Substitutions in a minibinder against a DUF4065 domain-containing protein

The target was a DUF4065 domain-containing protein from Armatimonadota.

Target sequence: MSRDWSKLDELILYVAQRCAGDSRFGKIKLNKILFYADFKAFLKTGKSITGENYVKQPFGPVPCHLEKRLKHLKGKDLEVVETEFFRRRQQRVVPKREARLDKFSGEEIAIVDDVIRQSANYTGSDISELSHRFSAWRVAEIGEEIPYEAALVQTGERTREKLQVAETLLKRARDARSK

Starting minibinder sequence: DSERRAELFIRYVRFLLRRRPRAVYRGLVAAALVKYGVPIEEASRREGLSEEDTERALYLLEGIENVFGDNPRYLRRLTRILEEAKKKIERAER

Predicted complex (target, then binder):
């Protein structure tokens, strides 16, 4: 069974179009936007937008098929150019056409737009919110797949008895050591 | 619903334990020690882990607490999963 990546392709173009005015936008930020959009969609609707697989890398989660899709789209649909931002090289994805949005629901686009907006407004004022965005990825080792169920790490806005789970784990550890 | 979320999160815990049974199991023990006030350096040393492994486990423990809370049914499920992982680790360490 072959995978249809056309939805991911159009999402790449959409995000690149929406971020054209963001001097901080490059492949690394594209990776993060795709990751958060897919995982937020999973949390909200039970399904990801693209069905992509994500892997933890040093600079953040990476879509497993992004490089292959960029190669597929180069020349006709987009360009990938090197630019400089604060004396750091970045690879910027520049769309050559508008994304076709007929594959997306209104809710999916709203989620993507929300993630793009939140990514653009990194002030120093909400470190807690930034930490929540990265929590699902922080459990993984470098190179490990981050399955969509990991999104649930970030859903505990209210905990009832934090210490009860910890006590259960310590009880198991003590039982094992008494042998 | 909360039951479906717990089942999905149990799948994630099993996924991690299958790949890294020692680091995940001992990491959760170390993370619990940290939650009770043991310094992360000492908790990591006692469980034979890097501090990085313990930090990952702290995030996982928070997720477990958030999703499972104090629900006895899910805690029993977690207990069975952890006992399976412990047995696997003990076999590997012989």
């Amino acid at each position: 069974m072959s995978r249809d990546w056309s939805k991911l392709d159009e999402l790449i173009l959409y995000v690149a179009q929406r971020c054209a005015g963001d001097s901080r936008f490059g492949k690394i930020k594209l990776n993060k936007i795709l990751f958060y959009a897919d995982f937020k969609a999973f949390l909200k609707t039970g399904k990801s937008i693209t069905g992509e697989n994500y892997v933890k890398q040093p600079f953040g989660p990476v879509p497993c098929h992004l490089e292959k899709r960029l190669k597929h789209l180069k020349g006709k649909d987009l360009e990938v150019v090197e630019t400089e931002f604060f004396r750091r090289r970045q690879q910027r994805v520049v769309p050559k056409r508008e994304a076709r949005l007929d594959k997306f629901s209104g809710e999916e686009i709203a989620i993507v737009d929300d993630v793009i907006r939140q990514s653009a407004n990194y002030t120093g004022s909400d470190i807690s919110e930034l930490s929540h965005r990265f929590s699902a990825w922080r459990v993984a080792e470098i190179g490990e797949e981050i399955p969509y169920e990991a999104a649930l790490v970030q859903t505990g806005e209210r905990t009832r008895e934090k210490l009860q789970v910890a006590e259960t784990l310590l009880k198991r550890a003590r039982d094992a050591r008494s042998k | 619903d909360s039951e479906r979320r717990a089942e999905l999160f149990i799948r994630y815990v099993r996924f991690l334990l299958r790949r890294r049974p020692r680091a995940v199991y001992r990491g959760l023990v170390a993370a619990a020690l940290v939650k009770y006030g043991v310094p992360i350096e000492e908790a990591s040393r006692r469980e034979g882990l890097s501090e990085e492994d313990t930090e990952r486990a702290l995030y996982l423990l928070e997720g477990i607490e958030n999703v499972f809370g104090d629900n006895p049914r899910y805690l029993r499920r977690l207990t069975r999963i952890l006992e399976e992982a412990k047995k696997k680790i003990e076999r590997a360490e012989r």

Nothing was tested at the bench, and all structures and effects on binding described here are model predictions.

(1) The binder substitutions Tyr36→Leu in helix 2 and Leu82→Val in helix 5 together scored above the starting design. Tyr36 had hydrogen-bonded to target Glu167 and the Leu163 backbone while resting against Ala166, Glu167 and Leu170. Leucine gave up the hydrogen bonds but lay against all of these residues, suggesting that a nonpolar side chain suffices on this largely hydrophobic patch. Position 82 only grazed target Leu169 before and after, and binder Leu16 gained contact with target Val139. Neither substitution could be credited alone. Both were kept in the template, the best design so far, from which each new design was made and against which it was judged.

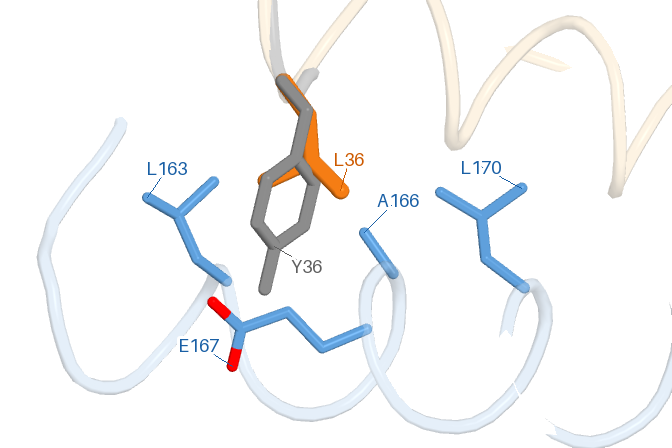
Binder Tyr36→Leu beside target Leu163, Ala166, Glu167 and Leu170, with the old side chain in gray, the new one in orange and target residues in blue. Throughout, dashed lines are the polar contacts of just the one model drawn; some don't hold up in repeat predictions, and the text doesn't count them.

(2) With Arg5→Leu and Phe15→Tyr, both in binder helix 1, predicted binding was much weaker. Arg5 had lain against target Leu152, which the shorter leucine scarcely reached. Tyr15 retained the contact of Phe15 with target Pro147 and exchanged packing against Glu145 for a hydrogen bond to its backbone. Binder Arg19 also gained a salt bridge to target Glu144, and binder Glu62 a contact with target Thr155. These mostly added contacts did not explain so large a decline, and both substitutions were discarded.

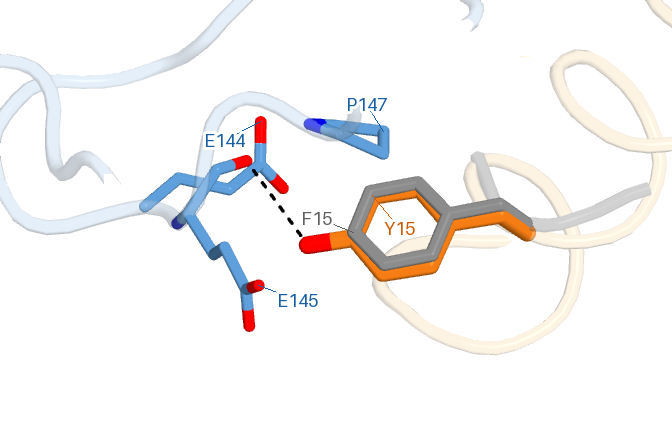
Binder Phe15→Tyr with target Glu144, Glu145 and Pro147.

(3) Arg56→Val and Asn66→Tyr, in binder helix 4, were jointly computed to be strongly unfavorable, and the binder could no longer be placed reliably. Binder Arg56, although near the like-charged target Lys56, had rested on target Val139 and Glu141 and hydrogen-bonded to the Ala140 backbone. Asn66 had hydrogen-bonded to target Lys162 and the Gln154 backbone. Valine has no polar group and tyrosine is much bulkier than asparagine, so either could have been responsible.

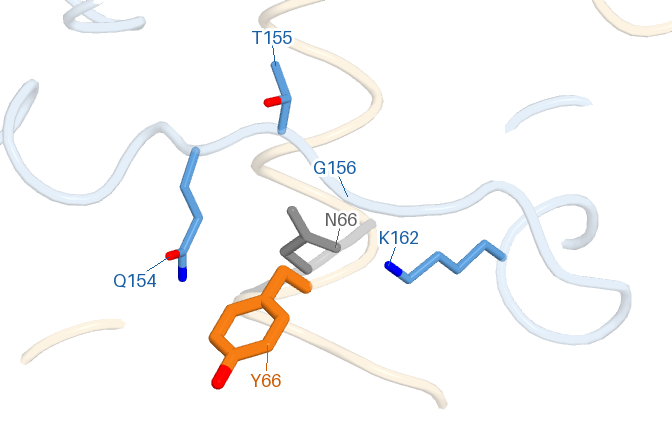
Binder Asn66→Tyr, laid onto the earlier design's pose, with target Gln154, Thr155, Gly156 and Lys162.

(4) Leu8→Phe in binder helix 1 scored far below the template, leaving the binding mode uncertain. Leu8 had fitted against target Phe42, Glu149 and Leu152. Because both side chains are hydrophobic, the likely difficulty was shape, with too little room for a rigid aromatic ring.

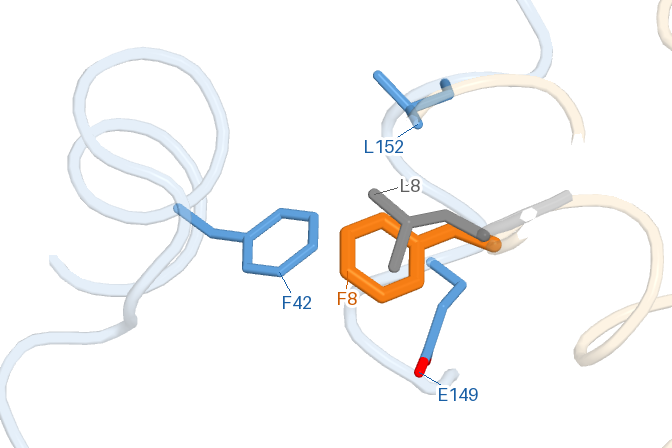
Binder Leu8→Phe next to target Phe42, Glu149 and Leu152.

(5) Arg20→Ser, in the loop after binder helix 1, was predicted to diminish binding sharply, and no dependable complex emerged. Arg20 had formed salt bridges with target Glu141 and Glu144, lain along Glu141 and hydrogen-bonded to the Val139 backbone. Serine has neither the length nor the charge for these interactions, so the binder presumably lost an anchor on this acidic target loop.

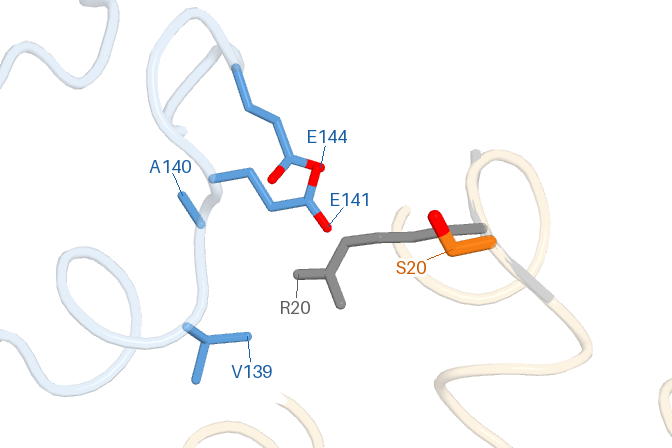
Binder Arg20→Ser with target Val139, Ala140, Glu141 and Glu144.

(6) Leu28→Lys in binder helix 2 made predicted binding much weaker and the pose unreliable. In the template Leu28 made only glancing contact with target Leu169, too little to account for the result. A charge in hydrophobic surroundings may have been costly, or the leucine may have supported the binder's own fold.

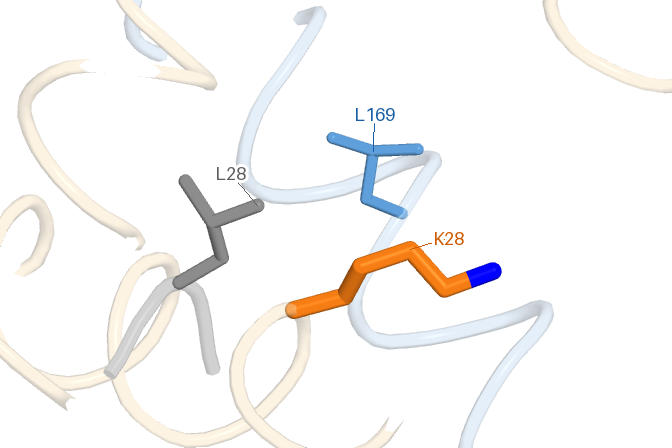
Binder Leu28→Lys near target Leu169.

(7) Lys35→Ile in binder helix 2 was predicted to boost binding. Lys35 had pressed against target Arg158 and Leu163, bringing its positive charge close to that of the arginine. Isoleucine instead settled against target Ala166. Relief of the charge repulsion was a plausible cause, and this design became the template.

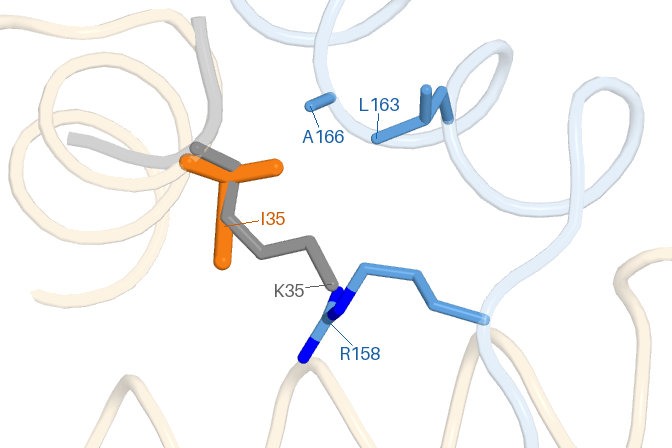
Binder Lys35→Ile among target Arg158, Leu163 and Ala166.

(8) Asn66→Leu in binder helix 4 scored far below the template. The asparagine had hydrogen-bonded to target Lys162, whereas leucine, similar in size but nonpolar, merely leaned on target Gln154. The site thus appeared to need a compact hydrogen-bonding side chain, a reading also consistent with design 3.

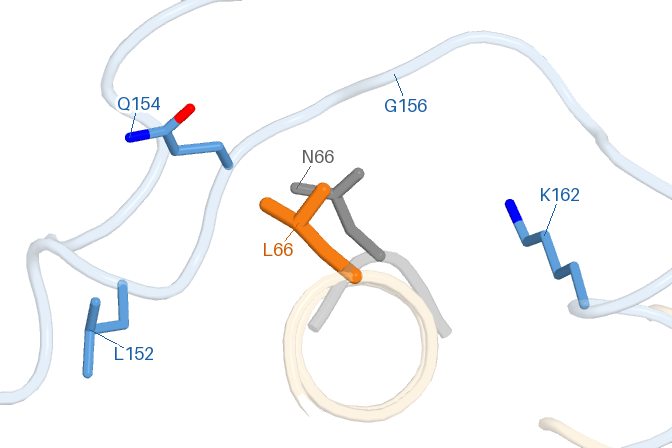
Binder Asn66→Leu with target Leu152, Gln154, Gly156 and Lys162.

(9) Thr79→Leu in binder helix 5 left predicted binding essentially unchanged. Leucine preserved the contact of threonine with target Arg172 and also reached Leu169. Elsewhere, binder Arg19 formed a salt bridge with target Glu145, and binder Glu62 hydrogen-bonded to the target Gly156 backbone. The extra contacts brought no evident advantage, and Thr79 was retained.

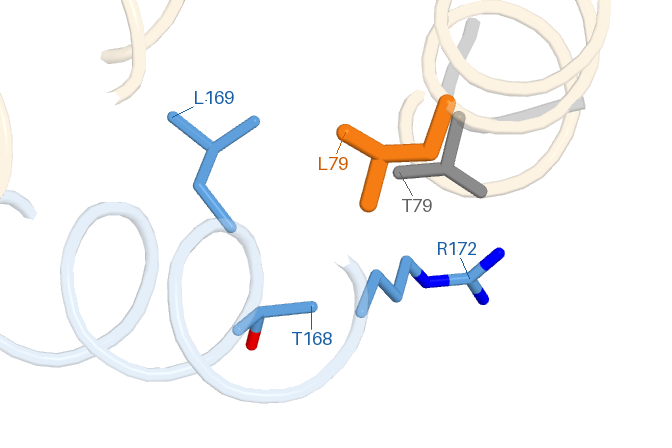
Binder Thr79→Leu beside target Thr168, Leu169 and Arg172.

(10) Ile35→Ser in binder helix 2 scored about level with the template. Packing against target Ala166 gave way to a hydrogen bond with target Arg158, and binder Glu62 again bonded to the target Gly156 backbone. That two such different neutral residues performed alike suggested that the gain in design 7 came mainly from removing the lysine. Ile35 stayed in the template.

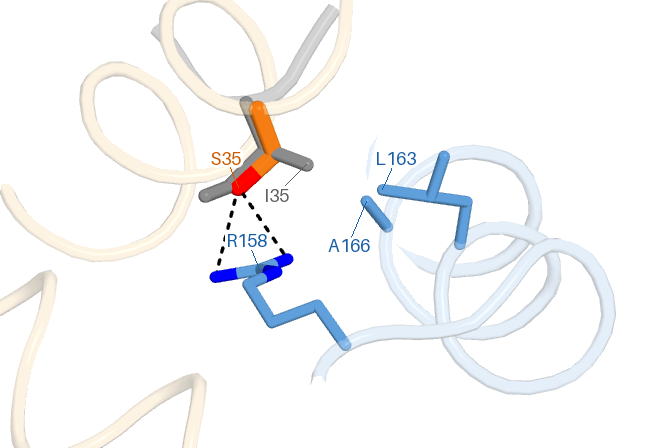
Binder Ile35→Ser with target Arg158, Leu163 and Ala166.

(11) Arg20→Ser in the binder loop, combined with Glu65→Trp in helix 4, was computed to be highly unfavorable and gave no trustworthy pose. Arg20 had again held target Val139, Glu141 and Glu144, while Glu65 had paired with target Arg158 and lain against Lys162 and Val165. Since Arg20→Ser alone had caused a similar collapse in design 5, little could be concluded about tryptophan.

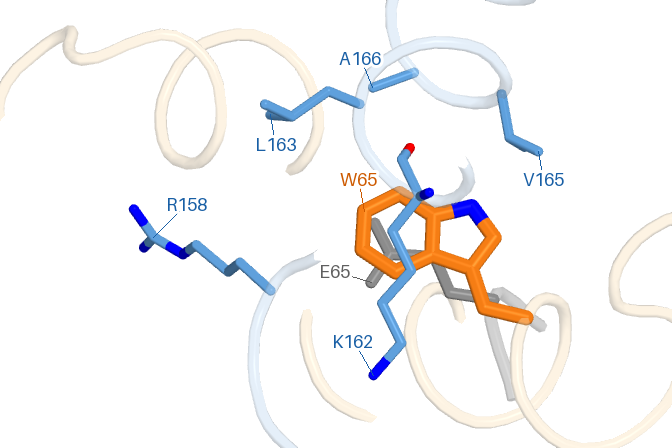
Binder Glu65→Trp with target Arg158, Lys162, Leu163, Val165 and Ala166.

(12) For Phe9→Glu with Arg19→Lys, both in binder helix 1, predicted binding was far weaker and the binder's position was poorly defined. Phe9 had covered target Leu152 and Val153, and Arg19 had rested against target Glu144. Placing a carboxylate on a hydrophobic patch seemed more disruptive than exchanging one basic residue for another, although the substitutions were not separated.

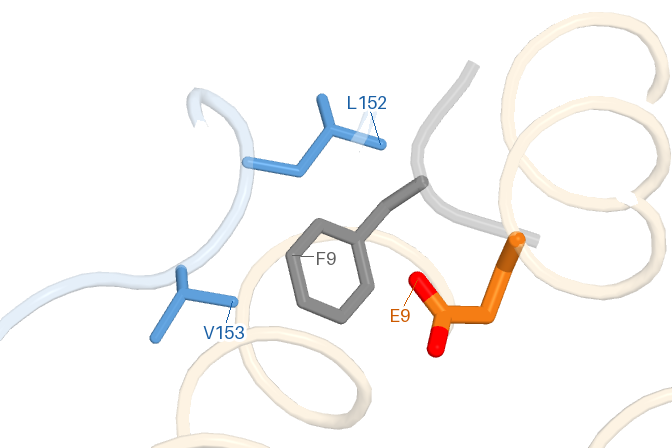
Binder Phe9→Glu facing target Leu152 and Val153.

(13) Arg19→Ile in binder helix 1 was predicted to diminish binding greatly. Both side chains touched target Glu144, and the only contact lost was between binder Phe15 and target Glu145. So small a difference did not readily explain the outcome. Positive charge near the acidic loop may have helped even without a salt bridge, or the β-branched isoleucine may have suited the helix poorly.

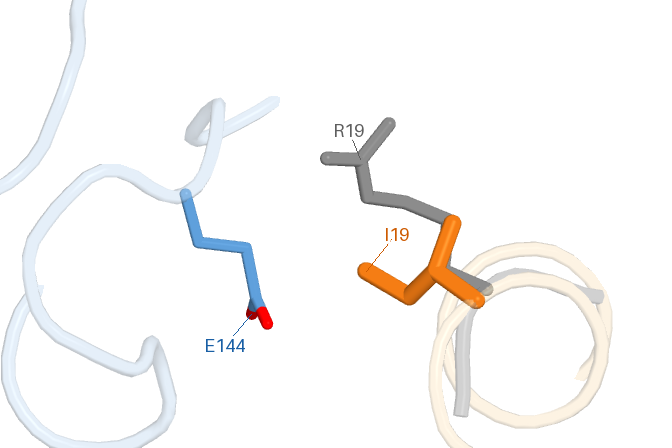
Binder Arg19→Ile next to target Glu144.

(14) Tyr12→Thr in binder helix 1 and Tyr59→Asn in helix 4 together scored far below the template, with no credible placement on the target. Tyr12 had nestled among target Val139, Pro147, Glu149, Ala150 and Val153, and Tyr59 had lain against target Ser135 and Arg138. The smaller polar replacements probably could not fill the space left by the rings. The broader contacts of Tyr12 made it the likelier cause, but neither substitution was tried alone.

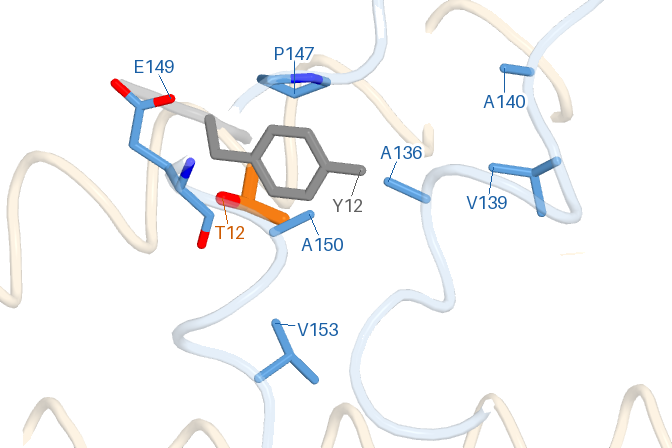
Binder Tyr12→Thr with target Ala136, Val139, Ala140, Pro147, Glu149, Ala150 and Val153.

(15) Glu65→Met in binder helix 4 was computed to be favorable. Methionine gave up the salt bridge to target Arg158 but kept the contacts with Lys162 and Val165, and binder Tyr25 gained contact with target Ala173. A flexible nonpolar side chain probably suited the valine and the aliphatic stem of the lysine better than a carboxylate did. Target Arg158 also had another partner in this design, binder Glu62. The substitution was carried forward.

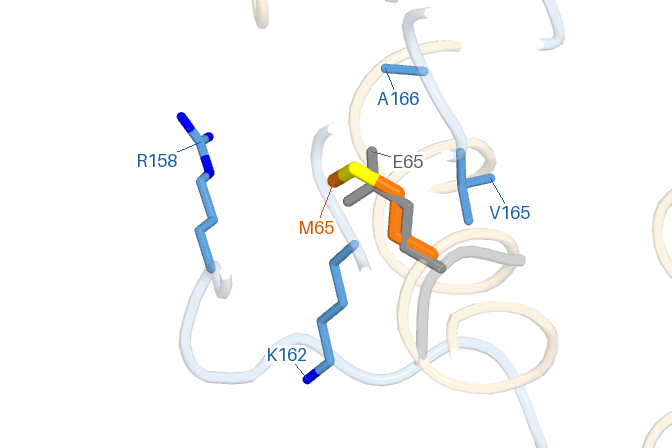
Binder Glu65→Met with target Arg158, Lys162, Val165 and Ala166.

Design 15 was the best overall, combining Lys35→Ile, Tyr36→Leu, Glu65→Met and Leu82→Val. It scored far above the starting design, and its interface was predicted with confidence.

Final minibinder sequence: DSERRAELFIRYVRFLLRRRPRAVYRGLVAAALVILGVPIEEASRREGLSEEDTERALYLLEGIMNVFGDNPRYLRRLTRIVEEAKKKIERAER

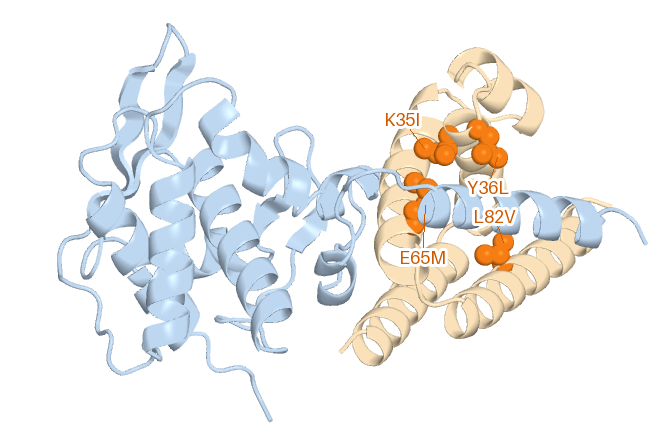
The whole final complex, with the target in pale blue, the binder in pale orange and side chains that differ from the start as orange spheres.

The predictions favored a binder whose first helix fitted closely over the target surface formed by Phe42, Val139, Pro147, Leu152 and Val153. Leucine was preferred to phenylalanine at binder position 8, and aromatic residues at 9 and 12 appeared important, although each was changed only in a pair. The acidic target loop around Glu141 and Glu144 favored arginine at binder positions 19 and 20, and possibly 56. Target Gln154 and Lys162 favored a compact hydrogen-bonding residue, asparagine, at binder position 66.

Along the target helix spanning Lys162 to Leu170, the predictions favored uncharged binder residues: leucine at 28, isoleucine or serine at 35, methionine at 65 and, tentatively, leucine at 36. Binder position 79 accepted threonine or leucine. They disfavored lysine at 28 or 35, added bulk at 8, loss of arginine at 19 or 20 to a neutral residue, and a nonpolar side chain at 66.